Scientist: The target is a bacterial RES domain-containing protein: MAIFWRISDFEDLHGIGGLKASGRWHSQGHLIVYLAEHPALALLEVMAGLDIDLEDLPDRFKLLKVEVDDAELSQCHVPTLHNDWVKNERGTQSEGNNWLKANQTLLAKVPSAILPESTNYLFNASHPNAKHAKIIDVIHFPFDERLVS

The starting design is a 69-residue minibinder: MRSRRRRRRELSEREKEIYEEMLESLEELIKRYGGYDPELAERIRKIYEAFKEGYEEVLFESFLRRFEQ

The predicted pose of the binder on its target:
Amino acid sequence: MAIFWRISDFEDLHGIGGLKASGRWHSQGHLIVYLAEHPALALLEVMAGLDIDLEDLPDRFKLLKVEVDDAELSQCHVPTLHNDWVKNERGTQSEGNNWLKANQTLLAKVPSAILPESTNYLFNASHPNAKHAKIIDVIHFPFDERLVS
Amino acid sequence: MRSRRRRRRELSEREKEIYEEMLESLEELIKRYGGYDPELAERIRKIYEAFKEGYEEVLFESFLRRFEQ
């Protein structure tokens, strides 16, 4: 089994946030979930995405430990990236949108823009195998009561 | 700064393990980037120390609550 990490105020993998907002790898209107390969990456990604420090992370946010079958990881889509992809959000959104529309794999493996030697995994919530992914642990961080001054 | 505090529940052993996995994950990133990108490593180190301080506070509060019962 493969393990991924996500910080979110919702305990599901339905990807509703992607319908309401765009991200680096998708335009608004897609059922997508962003997963991180390790928990520190999940934390750094959410802080960067909200443009906040750790102390400002809402207290309703949870750390989710997500389990996916190894077969899904081995079948992962890997998009073609050009030089300077970090600064080309239209290009990365195009790659993600194409992958979502094709719906051939549950996962796509992408580098982290903030930690280039680390990996994020895009999860297509519309894929038939999405129902087999599991949130196996949920941790409520005590951020709002003890964010540093 | 919040004007009102929530009561914190005691962390289970499994929750402590995951919290410590977060700290280890941050430590590994500091080490990985320390000679490679020291400015990034320093930013991550500040996050690590803030997170560790919060975790230690939760552990201390859980310890005190055991004596209140």

Where do they meet?

Colleague: Binder helices 2 and 3 cover a largely hydrophobic site: target helix residues P39, A40, L43, L44 and M47, strand residues W5, D137 and I139, and loops around L115 and F141. All structures and binding outcomes here are predicted rather than measured.

Scientist: What does R6Y/R8N/G54E do? The binder arginines graze the target's P142–E145 stretch, and binder G54 has no steady partner.

Colleague: It is predicted to be neutral, so the starting design remains the baseline. The variant cannot be placed confidently, which leaves its contacts unknown.

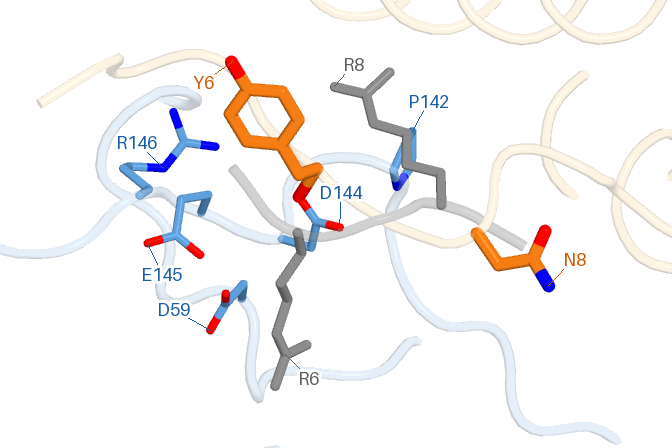
R8N and R6Y near target P142, D144 and E145, with old side chains gray, new ones orange and target residues blue. Only one of the repeated predictions is pictured each time, with dashes for its possible hydrogen bonds; the text counts only contacts that most of the models share.

Scientist: And L29Q? That helix 2 leucine lies against target H38, A40 and L115.

Colleague: Predicted binding is greatly improved, and this becomes the baseline. Glutamine keeps only the L115 contact, and the binder shifts, letting its Y19 hydrogen-bond to the target H140 backbone. The benefit may come from that reseating.

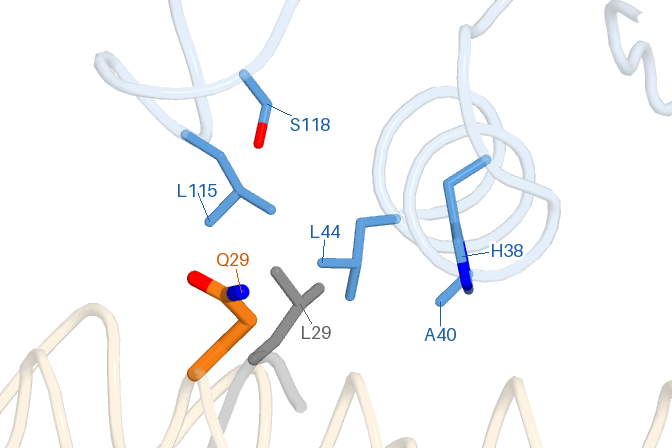
L29Q beside target H38, A40 and L115.

Scientist: What about L40A, in helix 3? The leucine only brushes target I114 and L115.

Colleague: It brings a large predicted loss. Alanine makes no steady contact, the pose shifts, and binder Y33 leaves target P116. The leucine's bulk may help position the helices.

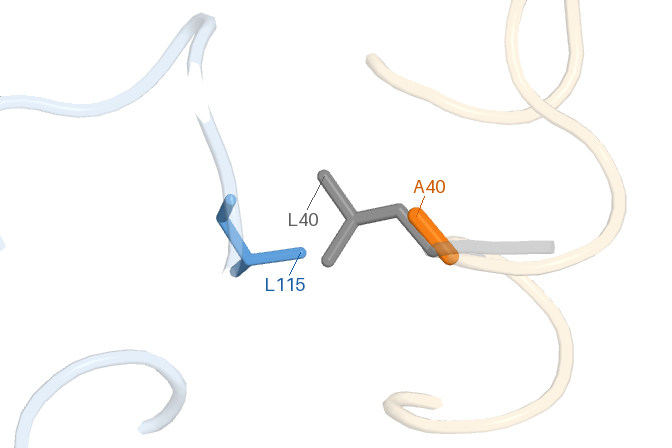
L40A near target L115, with the old binder laid onto the new pose.

Scientist: In E21D/L26F/Y33F, the original helix 2 residues touch target H38, A40/L44 and L115/P116, respectively. What happens?

Colleague: Predicted binding is sharply reduced. The replacements keep those partners and F26 adds target L43, but binder I44 and I47 lose contacts with that target helix. The larger ring may crowd helix 3, though no mutation is isolated.

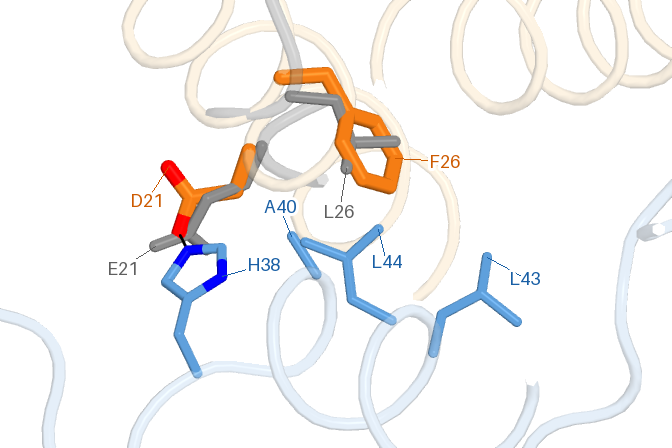
L26F and E21D with target H38, A40, L43 and L44.

Scientist: How does S12T/A50F/G54K fare? Binder S12 has no steady partner, A50 touches target L54, and G54 skims target P142 and F143.

Colleague: It is predicted to be beneficial, and all three mutations join the baseline. F50 packs against target L54 and E55, K54 meets target F143, and T12 stays unengaged. The larger helix 3 side chains plausibly bury more surface, but the credit cannot be divided.

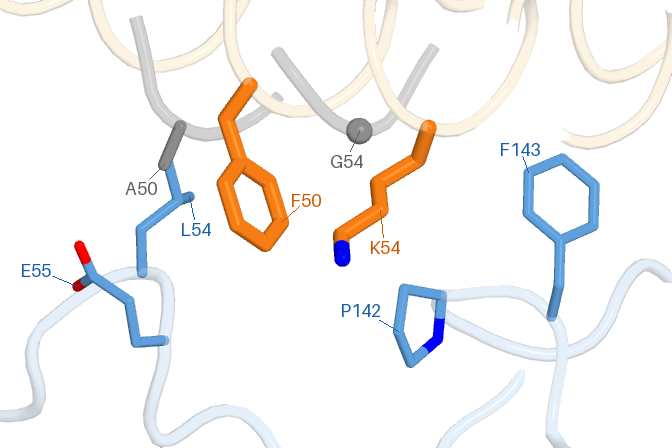
A50F and G54K with target L54, E55, P142 and F143.

Scientist: Consider R32L/Y33F/Y55R. Binder R32 forms a salt bridge with target E117, Y33 hydrogen-bonds to that residue's backbone, and Y55 touches target F143.

Colleague: The predicted loss is large, with no reliable pose. The mutations remove a charge, a hydroxyl and an aromatic ring from the interface, any of which could matter.

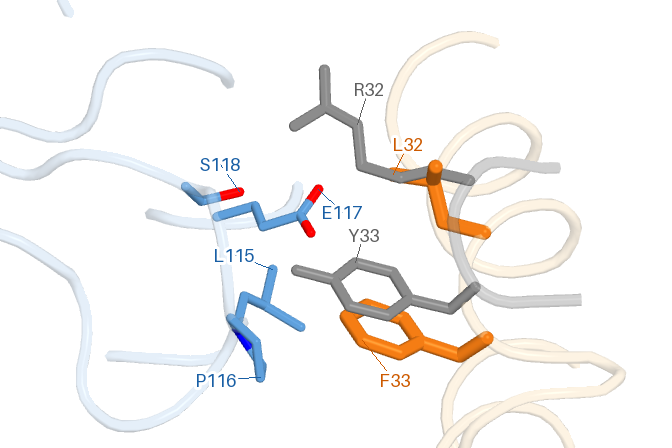
Y33F and R32L beside target L115, P116 and E117.

Scientist: And I18V/S25Q, in helix 2? Binder I18 rests on target W5, D137 and I139, while S25 hydrogen-bonds to target H38 and the A40 backbone.

Colleague: Predicted binding is reduced. Valine loses D137, and glutamine touches H38 without either hydrogen bond. A small residue may fit position 25 better, but this pair cannot establish that.

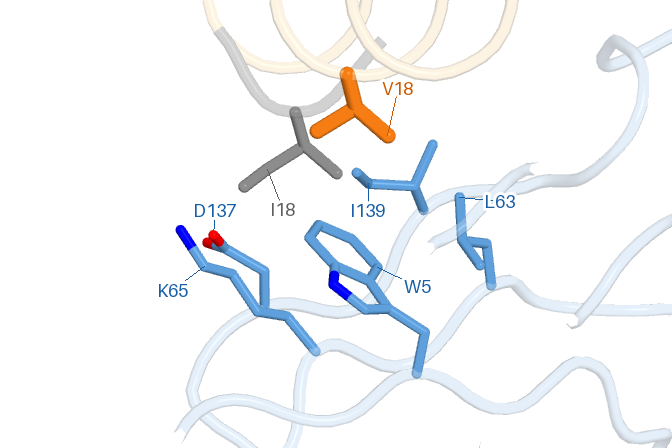
I18V among target W5, D137 and I139.

Scientist: What of R6T/S25V/F51L? Besides changing that serine, it replaces R6, which grazes target V148, and F51, which contacts target L43, L54, F141 and P142.

Colleague: It is predicted to be strongly deleterious. T6 reaches target R146, V25 loses the serine's hydrogen bonds, and L51 trades target L43 and P142 for F143. Losing the hydroxyl or the aromatic ring could be responsible.

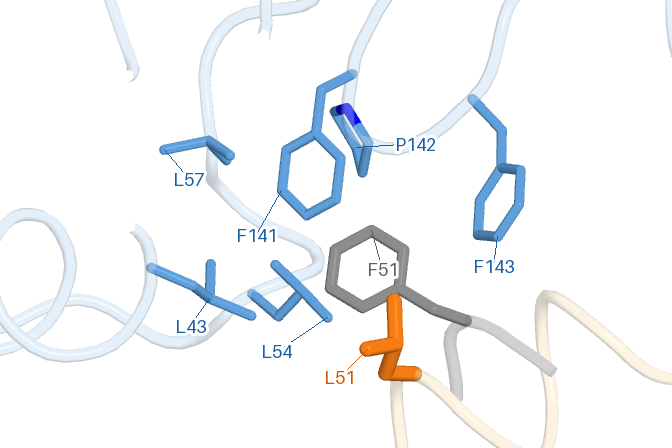
F51L among target L43, L54, F141 and F143.

Scientist: How about L26M/I47Y? Binder L26 sits on target A40, and I47 on target L43, L44, M47 and L54.

Colleague: Predicted binding falls steeply. Methionine only skims A40 and L43, while tyrosine keeps the isoleucine's partners. Poorer shape matching is possible, but the contacts explain little.

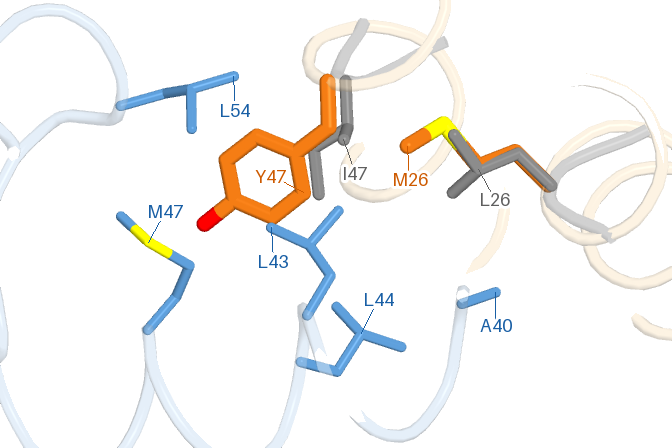
I47Y and L26M with target A40, L43, L44, M47 and L54.

Scientist: What does Y36K do? The helix 2 tyrosine lightly touches target E117.

Colleague: Predicted binding is essentially unchanged, so the baseline keeps tyrosine. Lysine forms a salt bridge with E117, but the cost of stripping water from both charges may cancel the benefit.

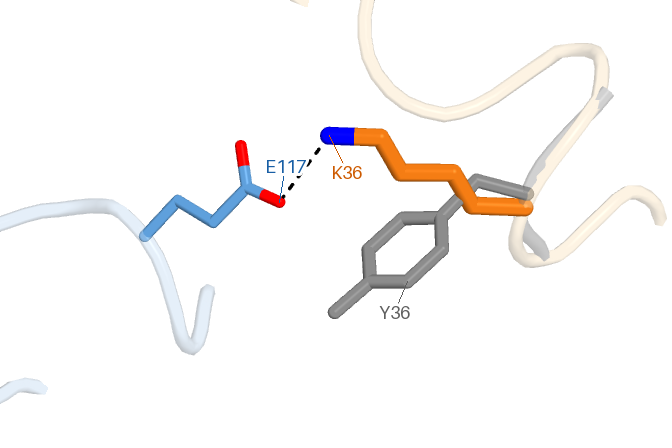
Y36K beside target E117.

Scientist: And I18V alone, where isoleucine meets target W5, D137 and I139?

Colleague: It is predicted to be neutral and is not carried forward. Valine keeps all those partners, suggesting that the loss with I18V/S25Q comes from S25Q or the combination.

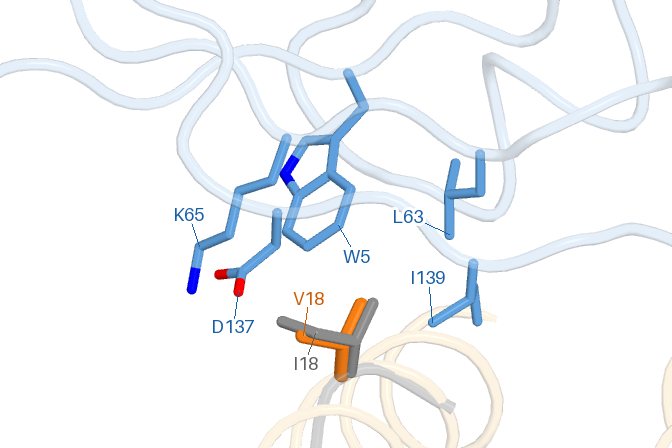
I18V with target W5, L63, D137 and I139.

Scientist: What happens with R8K/L26H/Y33K? Binder R8, in a loop, lies on target F143, L26 meets target A40, and Y33 covers target L115 and P116 while bonding to the E117 backbone.

Colleague: Predicted binding is greatly reduced, and the variant has no dependable placement. Lysine keeps the charge at position 8, so the likelier cause is putting polar histidine and charged lysine against hydrophobic surface at 26 and 33, though their effects are not separated.

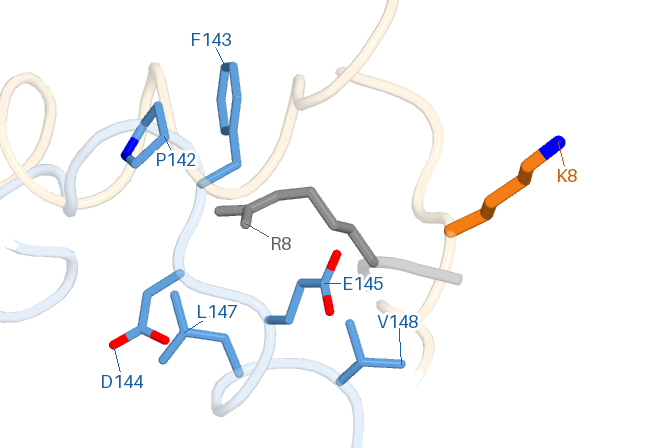
R8K near target P142, F143 and D144, with the variant laid onto the earlier design's pose.

Scientist: Take M22I/S25Q. Binder M22, in helix 2, contacts target P39, L63 and F141, and S25 bonds to target H38 and A40.

Colleague: That gives a large predicted loss. Glutamine keeps both hydrogen bonds here, while isoleucine touches only target P39 and A40. Binder E21 also loses its salt bridge to target K65. A shorter, branched side chain may lack methionine's reach, and the bulkier glutamine may nudge the helix.

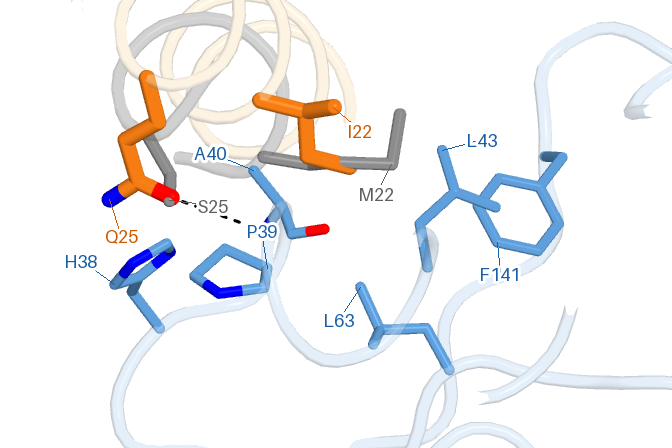
M22I and S25Q with target H38, P39, A40, L63 and F141.

Scientist: And R6I/M22I? It changes the same methionine, along with the helix 1 arginine that brushes target V148.

Colleague: It is predicted to be deleterious. I6 picks up target R146 and L147, but I22 again gives up target L63 and F141, and binder S25 loses its bond to the target A40 backbone. The repeated pattern points toward methionine's reach, although M22I never appears alone.

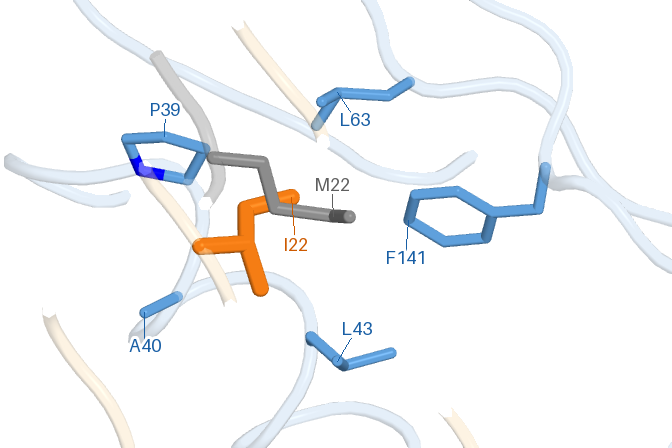
M22I among target P39, A40, L43, L63 and F141.

Scientist: What about E20D/E42R? These residues sit in helices 2 and 3, and neither has a lasting contact with the target.

Colleague: There is a predicted gain, and both mutations enter the baseline. Neither new residue engages the target. Elsewhere, binder R8 reaches target S149 and binder R9 reaches target D144 and R146, while the salt bridge from R32 to target E117 disappears. An indirect effect on charge or helix arrangement is possible, but the contacts do not establish a cause.

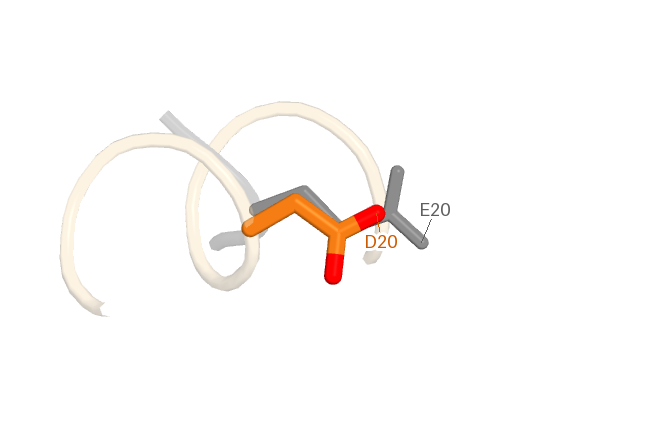
E20D, with no target residue close enough to be drawn.

Scientist: How does I18Y/E21R fare? Binder I18 now nestles among target W5, L63, D137 and I139, while E21 touches target W5 and pairs with K65.

Colleague: It is predicted to be strongly deleterious. The binder adopts a different pose, with Y18 hydrogen-bonding to target W5 and the E37 backbone, and R21 finding no steady partner. Tyrosine may be too large for the isoleucine's niche, and arginine may be repelled by target K65.

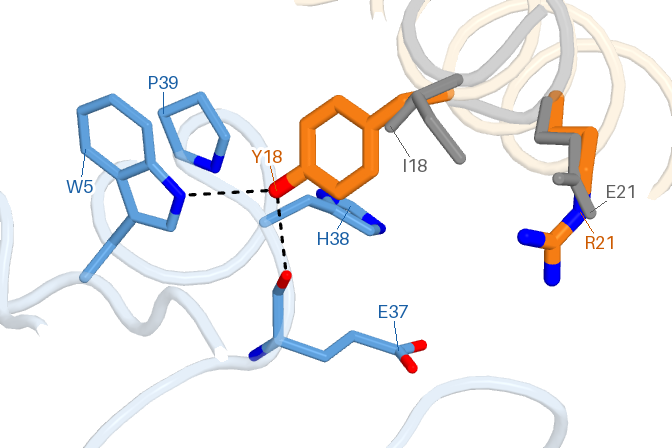
I18Y and E21R near target W5, E37, H38 and P39, with the old binder laid onto the new pose.

Scientist: Consider R9Q/L26Q. Binder R9 lies along target D144, R146 and L147, with a salt bridge to D144 and a backbone hydrogen bond to R146. Binder L26 still rests on target A40.

Colleague: Predicted binding drops sharply, and the pose is too uncertain to read. Glutamine cannot make that salt bridge, and at position 26 it puts an amide into a nonpolar contact. Either could account for the loss.

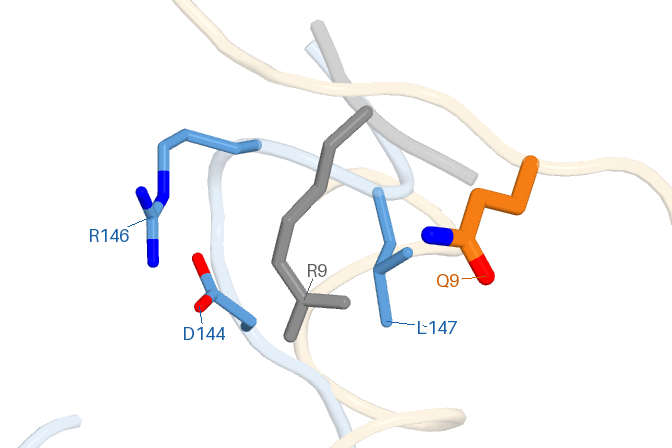
R9Q near target D144, R146 and L147, with the variant laid onto the earlier design's pose.

Scientist: What does E21D/F51L do? The glutamate meets target W5 and K65, and the helix 3 phenylalanine meets target L54, F141 and F143.

Colleague: The predicted loss is large. In a shifted pose, D21 bonds to target H38 instead, L51 keeps only F141, and binder R8 and R9 lose contacts with the target's tail. Both replacements may be too small to reach their old partners, though neither is isolated.

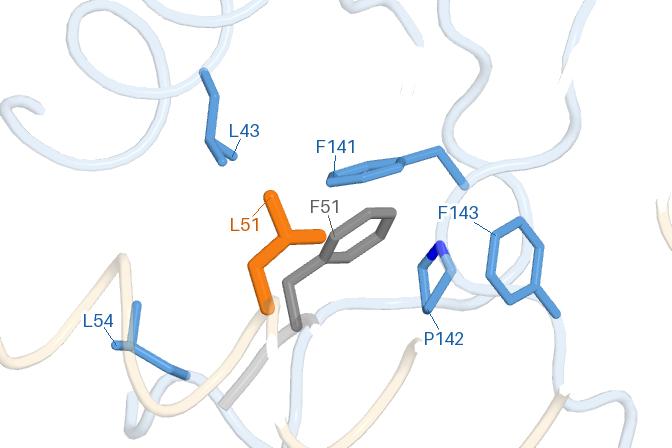
F51L with target L43, L54, F141, P142 and F143.

Scientist: And E15P/Y19V/R43E? In helix 2, E15 touches target I139, and Y19 lies against target I139 and F143 while bonding to the H140 and P142 backbones. Binder R43, in helix 3, has no steady partner.

Colleague: Predicted binding is much reduced, and no trustworthy pose emerges. Proline can distort a helix, and valine has neither the tyrosine's ring nor its hydroxyl. Both are plausible causes, and the charge reversal at 43 cannot be excluded.

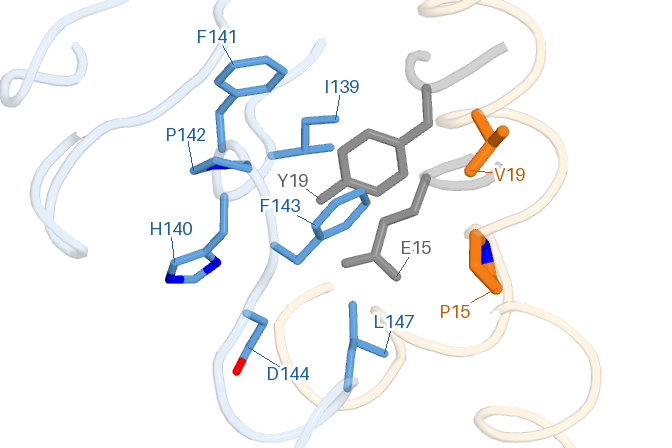
Y19V and E15P near target I139, H140, P142 and F143, with the variant laid onto the earlier design's pose.

Scientist: Which design comes out best overall?

Colleague: The one carrying S12T/E20D/L29Q/E42R/A50F/G54K. Its predicted binding is greatly improved over the start, and its interface is modelled with confidence.

Its sequence is: MRSRRRRRRELTEREKEIYDEMLESLEEQIKRYGGYDPELARRIRKIYEFFKEKYEEVLFESFLRRFEQ

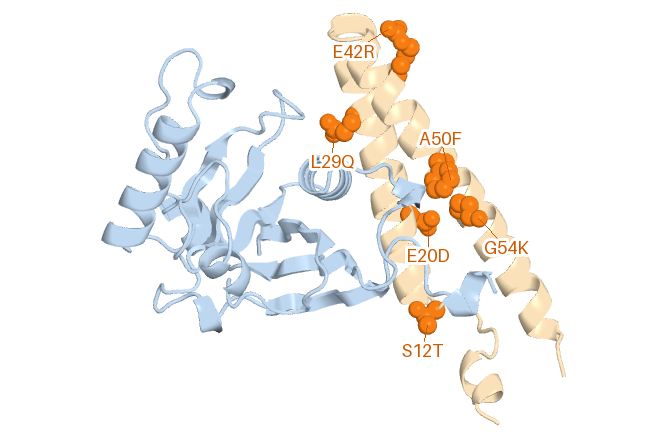
The final complex, with the target pale blue, the binder pale orange and the side chains that differ from the start as orange spheres.

Scientist: So what does this target want from a binder?

Colleague: The predictions favor a closely fitted hydrophobic center. On helix 2, that means isoleucine or valine at 18 against target W5 and I139, a long, flexible M22 reaching target L63 and F141, and L26 over target A40. On helix 3, they favor L40 beside target L115, I44 and I47 against target L44 and M47, and aromatic F50, F51 and Y55 around target L54, F141 and F143.

Around that center, they favor polar groups that reach their partners: the hydroxyls of binder Y19, S25 and Y33 on the target backbone, E21 by target K65, and R9 by target D144. Glutamine is preferred to leucine at 29, whereas an added salt bridge from 36 brings no predicted gain.

The predictions argue against trimming L40, putting polar or bulky residues at 26, enlarging 18 or 25, and shortening 22 or 51. The preferences at 29 and 40 are the firmest, since single mutations isolate them, while most others are inferred from combined mutations or modelled contacts.